Researcher: The target is UPF0250 protein COSY_0496 from Vesicomyosocius okutanii subsp. Calyptogena okutanii: MITVNSTSETLFNFPCDYSIKIFGKNCEKFQNTICTIVERHTHKLNPNKITKKHSSKGNYVSFSIRIIANSRIQLDSINQDLKNCNLVSYVL

The starting antibody Fv, numbered sequentially along each chain, is: VH: QVQLVQSGAEVKKPGASVKVSCKASGYDLEDYIMHWVRQAPGQGLEWMGYIFQFVNAIKYNEKFRGKATMTSDTSASTAYMELSSLRSDDTAVYYCARSVFTQGLSAYWGQGTTVTVSS VL: DIVMTQSPSTLSASVGDRVTITCKASQDINQWLAWYQQKPGKAPKLLISDATTLQSGVPSRFSGSGSGTEFTLTISSLQPDDFATYFCQQFYSNLATFGQGTKLEIK

Predicted starting complex, target first:
Amino acid sequence: MITVNSTSETLFNFPCDYSIKIFGKNCEKFQNTICTIVERHTHKLNPNKITKKHSSKGNYVSFSIRIIANSRIQLDSINQDLKNCNLVSYVL
Amino acid sequence: QVQLVQSGAEVKKPGASVKVSCKASGYDLEDYIMHWVRQAPGQGLEWMGYIFQFVNAIKYNEKFRGKATMTSDTSASTAYMELSSLRSDDTAVYYCARSVFTQGLSAYWGQGTTVTVSS
Amino acid sequence: DIVMTQSPSTLSASVGDRVTITCKASQDINQWLAWYQQKPGKAPKLLISDATTLQSGVPSRFSGSGSGTEFTLTISSLQPDDFATYFCQQFYSNLATFGQGTKLEIK
């Protein structure tokens, strides 16, 4: 089972504070698209819990979205939906 | 035209170290994950780890932690993989490979660097 | 760690045969599996992503199927150019791992 930004198969202690890092090409729709995906599985995101970083040449963007995760099923659903999005290159 | 060109073959004695280079062209090195993969003679492919300079992330397969060190030099568009304390079972072809849009997929591969460790 | 097990290790087949190579994951990896072809002395070539998606320029005789823990690569009518070693790779986790390979010998 893939966990975002985790290489361990260790179980999480839920509920927990979790940071999802999402990478893709820099485009105007990216933030709204990924936020919509994440919000399918959690409460409406707090804008103060979303940070953005541009690559050195500006061609790519990463978003860090902090959520309160309540289950492994929730995290797996978010990860699966993000990976199925054609704007998303990586989920860590 | 993404291209990865690796440094030439190396012959080393046990206990030495080697640094394999992978020069990237056709894209900005820091913007994509770079994987390193080895293949011992007659054996399968073995993932060693990746480096992703965009977020200063380096991840090693635990088998290679302490053996391999991955770095990159963005100004030279070159990724490096150094092997320390070489043993005869480190004899292999070492590949660099760049991801595409899907995490973990490697569509662009270097030609491979043969490292031979013999006394 | 996710372990990928391929079978068979070696497969002998004739031109025109339908061949199937199997890859089993030690845990559910959904559809996050790729297939590579490697010819002697060459770097691997990506054939199939996401278990079933054929890459551009790959002949249509190649196909992939499966999800969860069991996956197959099928060559519907084997050609001489298909002599190679085939690897599956999971990319469900950040610790990408390869299967141990299947050597396809055309005979």
């Amino acid at each position: 089972m893939i966990t975002v930004n985790s290489t361990s198969e260790t179980l999480f202690n839920f509920p927990c504070d979790y940071s999802i890092k999402i990478f893709g090409k820099n485009c105007e729709k990216f933030q709204n698209t990924i936020c919509t995906i994440v919000e399918r599985h959690t409460h409406k995101l707090n804008p103060n819990k979303i940070t953005k970083k541009h690559s050195s040449k500006g061609n790519y963007v990463s978003f860090s979205i902090r959520i309160i995760a309540n289950s492994r099923i929730q995290l797996d659903s978010i990860n699966q939906d993000l990976k199925n999005c054609n704007l998303v290159s990586y989920v860590l | 035209q993404v291209q990865l060109v690796q440094s030439g073959a190396e012959v080393k004695k046990p206990g030495a170290s080697v640094k394999v280079s992978c020069k990237a062209s056709g894209y900005d090195l820091e913007d994509y994950i770079m994987h390193w993969v080895r293949q011992a003679p007659g054996q399968g492919l073995e993932w060693m780890g990746y480096i992703f300079q965009f977020v200063n992330a380096i991840k090693y397969n635990e088998k290679f932690r302490g053996k391999a060190t991955m770095t990159s030099d963005t100004s030279a568009s070159t990724a490096y993989m150094e092997l320390s304390s070489l043993r005869s079972d480190d004899t292999a072809v070492y590949y660099c490979a760049r991801s595409v849009f899907t995490q973990g997929l490697s569509a662009y591969w270097g030609q491979g660097t043969t490292v031979t460790v013999s006394s | 760690d996710i372990v990928m097990t391929q079978s068979p290790s070696t497969l002998s087949a004739s031109v025109g045969d339908r061949v199937t190579i199997t890859c089993k994951a030690s845990q559910d990896i959904n559809q996050w599996l790729a297939w590579y072809q490697q010819k002697p002395g060459k770097a691997p070539k990506l054939l199939i992503s996401d278990a079933t998606t054929l890459q551009s320029g790959v002949p249509s005789r190649f196909s992939g199927s499966g999800s969860g823990t069991e996956f197959t690569l099928t060559i519907s009518s084997l050609q001489p150019d298909d002599f190679a070693t085939y690897f599956c790779q999971q990319f469900y986790s950040n610790l990408a791992t390869f299967g141990q390979g299947t050597k396809l010998e055309i005979k």

Modeller: Every structure and binding effect discussed here is computed, not measured.

Researcher: Would I regret ordering heavy F101P/light W32F?

Modeller: No, predicted binding improves, and this becomes the current lead. Heavy F101 only grazes target S89, whereas proline packs against it and may stiffen CDR-H3. In CDR-L1, the smaller phenylalanine keeps tryptophan's packing on target K83. The pose shifts, and neither mutation can take the credit alone.

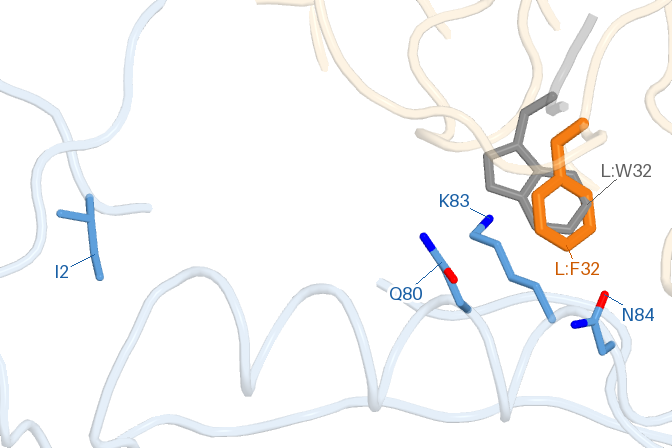
Light W32F near target Q80, K83 and N84, with the old side chain gray, the new one orange and target residues blue. Only one of the repeated predictions is pictured each time, with dashes for its possible hydrogen bonds; the text follows the consensus of the predictions, so the two can differ.

Researcher: How would you categorise light N94K?

Modeller: Strongly affinity-reducing, by prediction. The CDR-L3 asparagine rests against target L92; with lysine, the complex cannot be modelled reliably. A long, charged side chain may be a poor neighbour for that leucine.

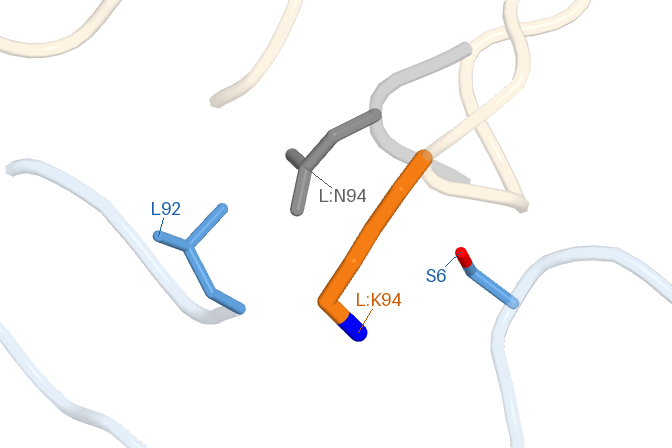
Light N94K near target S6 and L92, with the old binder laid onto the new pose.

Researcher: I'm thinking about heavy F52L/Q103S. Worth it?

Modeller: Not for binding; little change is expected, so the current lead stays. Heavy F52 in CDR-H2 spans target F23, Y90 and L92, while leucine reaches only F23. Serine at heavy 103 skims target K83, as glutamine does. The shifted pose adds packing elsewhere, including heavy I33 on target L92, which may offset the loss.

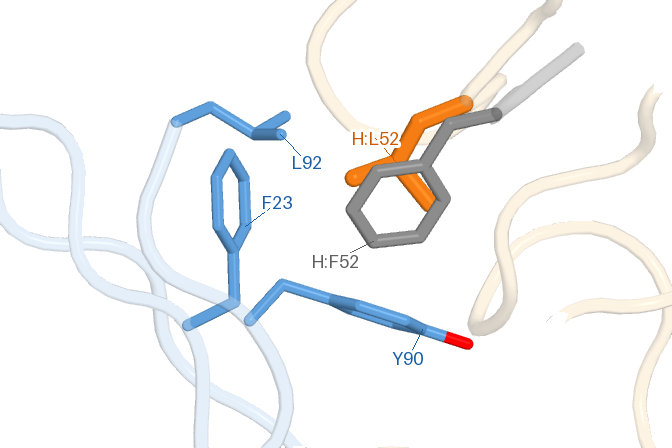
Heavy F52L beside target F23, Y90 and L92.

Researcher: Does binding rise after heavy Y32M/S99Y?

Modeller: No, it is predicted to fall. In CDR-H1, methionine keeps packing on target Y60 and Y90 and adds S89, but loses tyrosine's hydrogen bond to Y60. Heavy 99 goes from marginal contact with target Y90 to a backbone hydrogen bond. The pose moves, breaking the salt bridge between heavy D28 and target K57. Those polar losses may outweigh the gains.

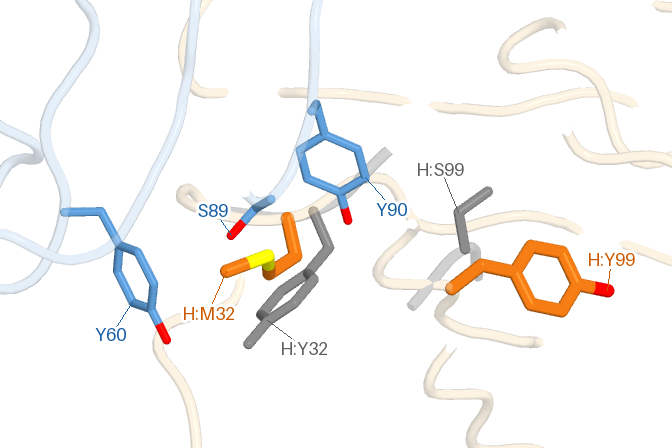
Heavy Y32M/S99Y with target Y60, S89 and Y90.

Researcher: Is the heavy V55I/Q103H variant a better binder than the current lead?

Modeller: No, they're modelled as on par, and it isn't kept. Isoleucine at heavy 55 packs against target F23 just as valine does, so the extra carbon finds no new partner. Histidine at heavy 103 sits more firmly on target K83, and the altered pose gives heavy K59 a salt bridge to target E9, without net benefit.

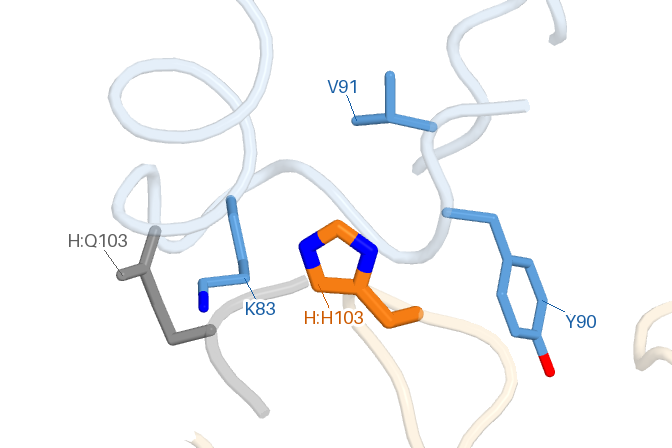
Heavy Q103H near target K83, Y90 and V91, with the old binder superimposed on the new pose.

Researcher: Is light N30S something I'd regret ordering?

Modeller: Not really; computed binding is about unchanged, though the current lead keeps asparagine. Either side chain only brushes target Q80 and N84, so this small polar swap in CDR-L1 probably has little to disturb.

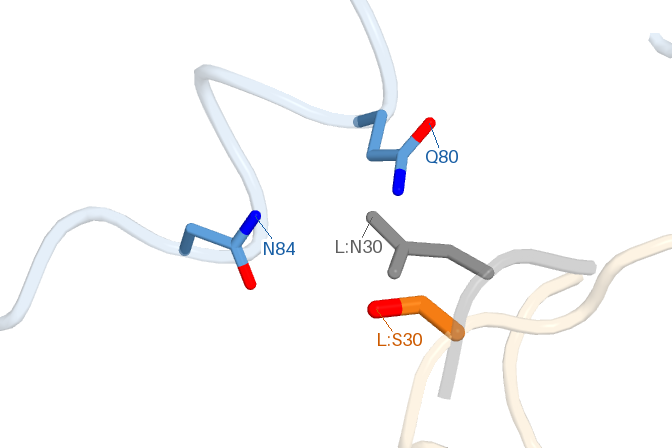
Light N30S beside target Q80 and N84.

Researcher: Categorise heavy Q103H on its own.

Modeller: Affinity-reducing, in the prediction. Glutamine's faint contact with target K83 disappears, and histidine finds no stable partner. The binder repositions, and heavy D31 and F54 both lose packing on target Y60, which may be the cost. Histidine's packing in the V55I variant seems to depend on that variant's pose.

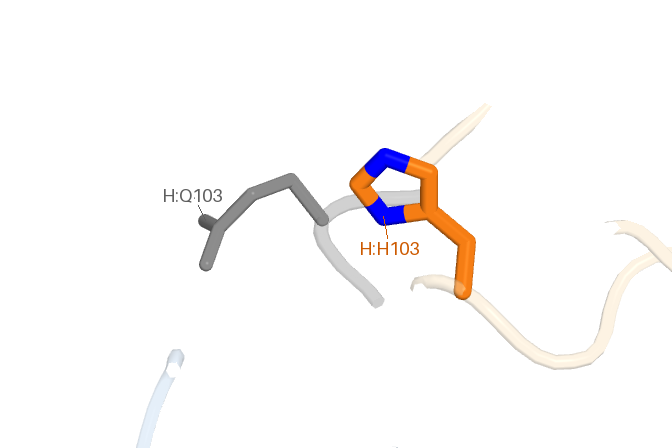
Heavy Q103H, with the old binder laid onto the new pose and no target residue near enough to draw.

Researcher: What about heavy Q103W? Worth it?

Modeller: Probably not; binding is predicted to fall. Tryptophan makes far more contact than glutamine, lying against target K83, S89, Y90 and V91 and hydrogen-bonding to the K83 and S89 backbones. Those gains don't explain the result. The pose shifts and heavy F54 again leaves target Y60, so accommodating the bulky ring may compromise the fit elsewhere.

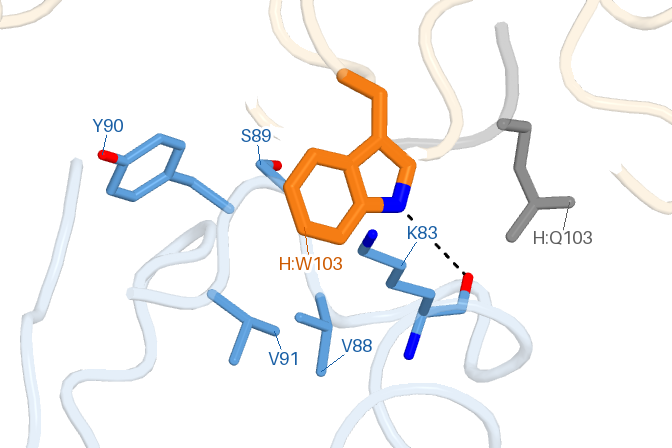
Heavy Q103W among target K83, S89, Y90 and V91, with the old binder overlaid on the new pose.

Researcher: Determine whether binding rises after heavy Q103N/light D28W.

Modeller: No, predicted binding stays flat, and neither mutation is kept. Heavy 103 trades a glancing contact with target K83 for one with S89. Light D28 has no lasting partner, whereas tryptophan packs against target Q80. That gain may be cancelled as the pose moves, breaking the heavy D28 salt bridge to target K57 and a heavy E30 hydrogen bond to target S56.

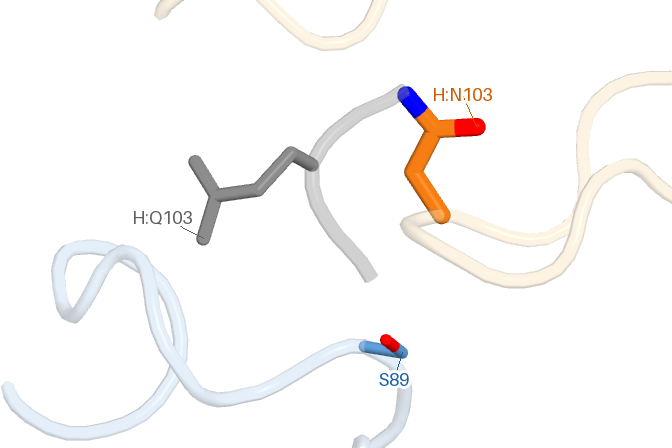
Heavy Q103N near target S89, with the old binder placed on the new pose.

Researcher: Does the heavy E30H/I33L variant bind better than the current lead?

Modeller: No, it is predicted to be far poorer, with no dependable pose. In the current lead, heavy E30 hydrogen-bonds to target S56, including its backbone, while heavy I33 packs against target Y90 and makes a backbone hydrogen bond there. Losing the carboxylate or isoleucine's branched shape could unseat CDR-H1, but their effects aren't separated.

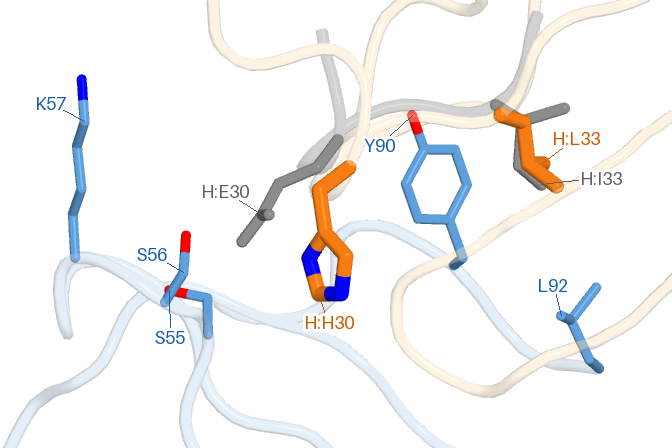
Heavy E30H/I33L with target S55, S56, K57, Y90 and L92.

Researcher: Would I regret ordering heavy P101F/T102W?

Modeller: Probably; modelled binding gets much worse. Heavy P101 packs against target S89, while heavy T102 rests on target V88 and pairs backbone to backbone with S89. The variant has no trustworthy placement. Adjacent large rings may crowd a stretch of CDR-H3 that runs close to the target strand.

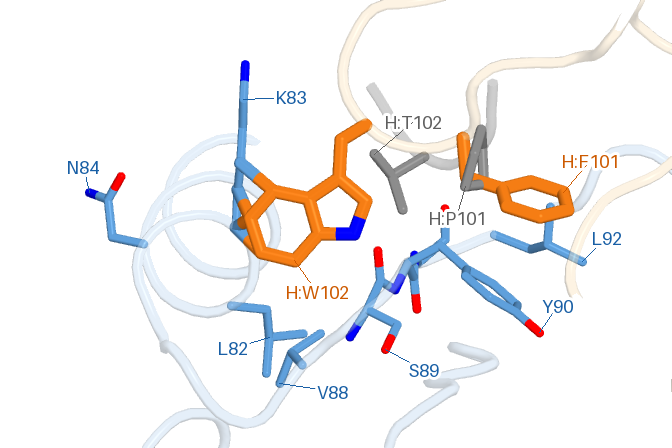
Heavy P101F/T102W near target K83, V88, S89 and Y90, with the old binder laid onto the new pose.

Researcher: Which category does heavy S99I fall into?

Modeller: Affinity-enhancing, by prediction, so it joins the current lead. Isoleucine, like serine, hardly reaches target Y90. The gains lie elsewhere: heavy E30, V100 and T102 now pack against target S56, S89 and K83, respectively. The branched hydrophobic residue may help by shaping CDR-H3.

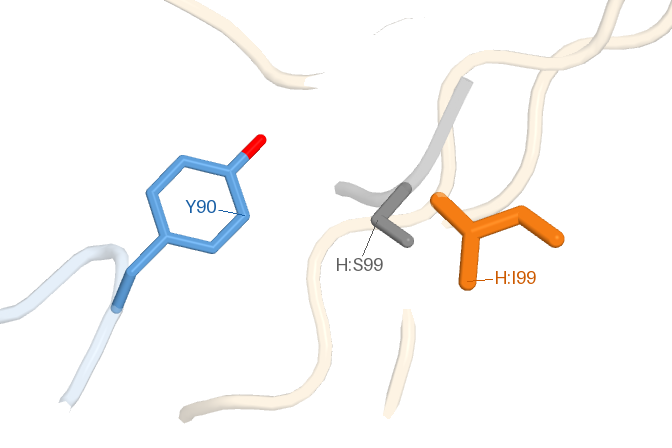
Heavy S99I beside target Y90.

Researcher: I'm considering heavy V55F/I99A. Worth it?

Modeller: Probably not; weaker binding is expected. Valine at heavy 55 meets only target F23, while phenylalanine also covers K21, S62 and L92. Alanine at heavy 99 gains a backbone hydrogen bond to target Y90, yet heavy Y32 loses packing on target Y60 and Y90. Removing isoleucine's bulk may loosen the loops, though the pair leaves the cause open.

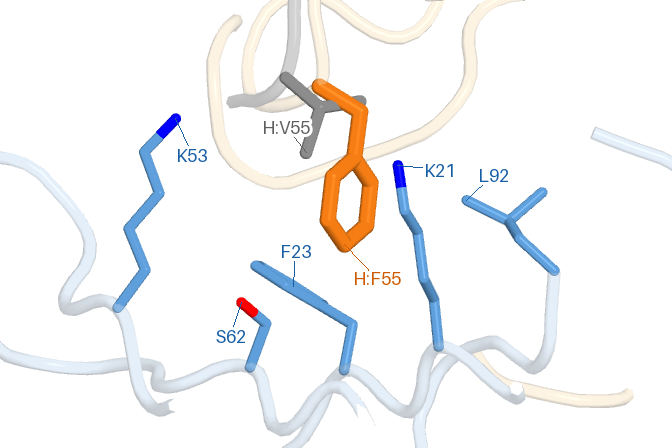
Heavy V55F with target K21, F23, S62 and L92.

Researcher: Does binding rise after heavy V55F/P101H?

Modeller: Yes, it is predicted to rise, making this the current lead. Phenylalanine again extends from target F23 to K21, S62 and L92. Heavy 101 exchanges proline's packing, now on target Y90, for a histidine hydrogen bond to the target K83 backbone. Heavy F55 has the same partners in both pairings, suggesting that the accompanying mutation tips the balance.

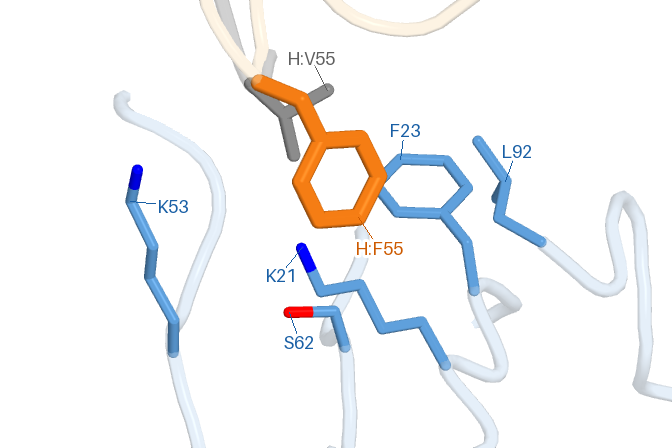
Heavy V55F among target K21, F23, K53, S62 and L92.

Researcher: Which design is best overall?

Modeller: That one, predicted to bind far better than the start. It carries heavy V55F/S99I/F101H and light W32F: VH: QVQLVQSGAEVKKPGASVKVSCKASGYDLEDYIMHWVRQAPGQGLEWMGYIFQFFNAIKYNEKFRGKATMTSDTSASTAYMELSSLRSDDTAVYYCARIVHTQGLSAYWGQGTTVTVSS VL: DIVMTQSPSTLSASVGDRVTITCKASQDINQFLAWYQQKPGKAPKLLISDATTLQSGVPSRFSGSGSGTEFTLTISSLQPDDFATYFCQQFYSNLATFGQGTKLEIK

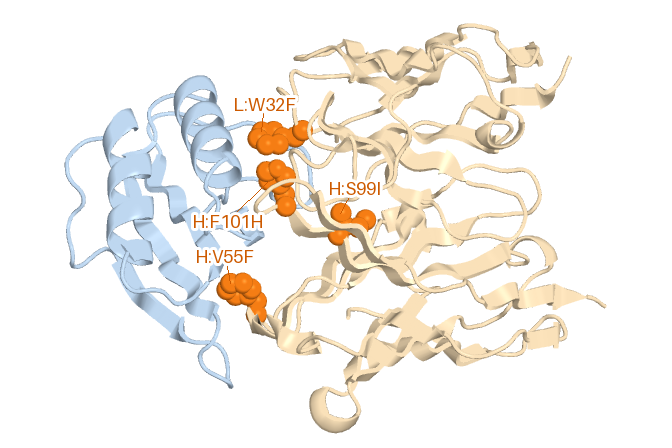
The whole final complex, with the target pale blue, the binder pale orange and side chains differing from the start as orange spheres.

Researcher: What does this target want from a binder?

Modeller: The predictions favor aromatic rings at heavy 52, 54 and 55 over the strand surface around target F23, though leucine at 52 is tolerated alongside heavy Q103S. They favor keeping heavy D28, E30 and Y32 for polar bonds to target K57, S56 and Y60, and heavy I33 against target Y90.

In CDR-H3, they favor isoleucine at 99, histidine or proline at 101 and compact threonine at 102. On the light chain, they favor aromatic F32 against target K83 and neutral N94 beside target V91 and L92. Of the retained mutations, only heavy S99I shows its benefit alone.

They argue against lysine at light 94, lone histidine or tryptophan mutations at heavy 103, and the heavy pairs E30H/I33L, Y32M/S99Y, V55F/I99A and P101F/T102W. Added contacts can come at the expense of existing ones, so judge each mutation across the whole interface.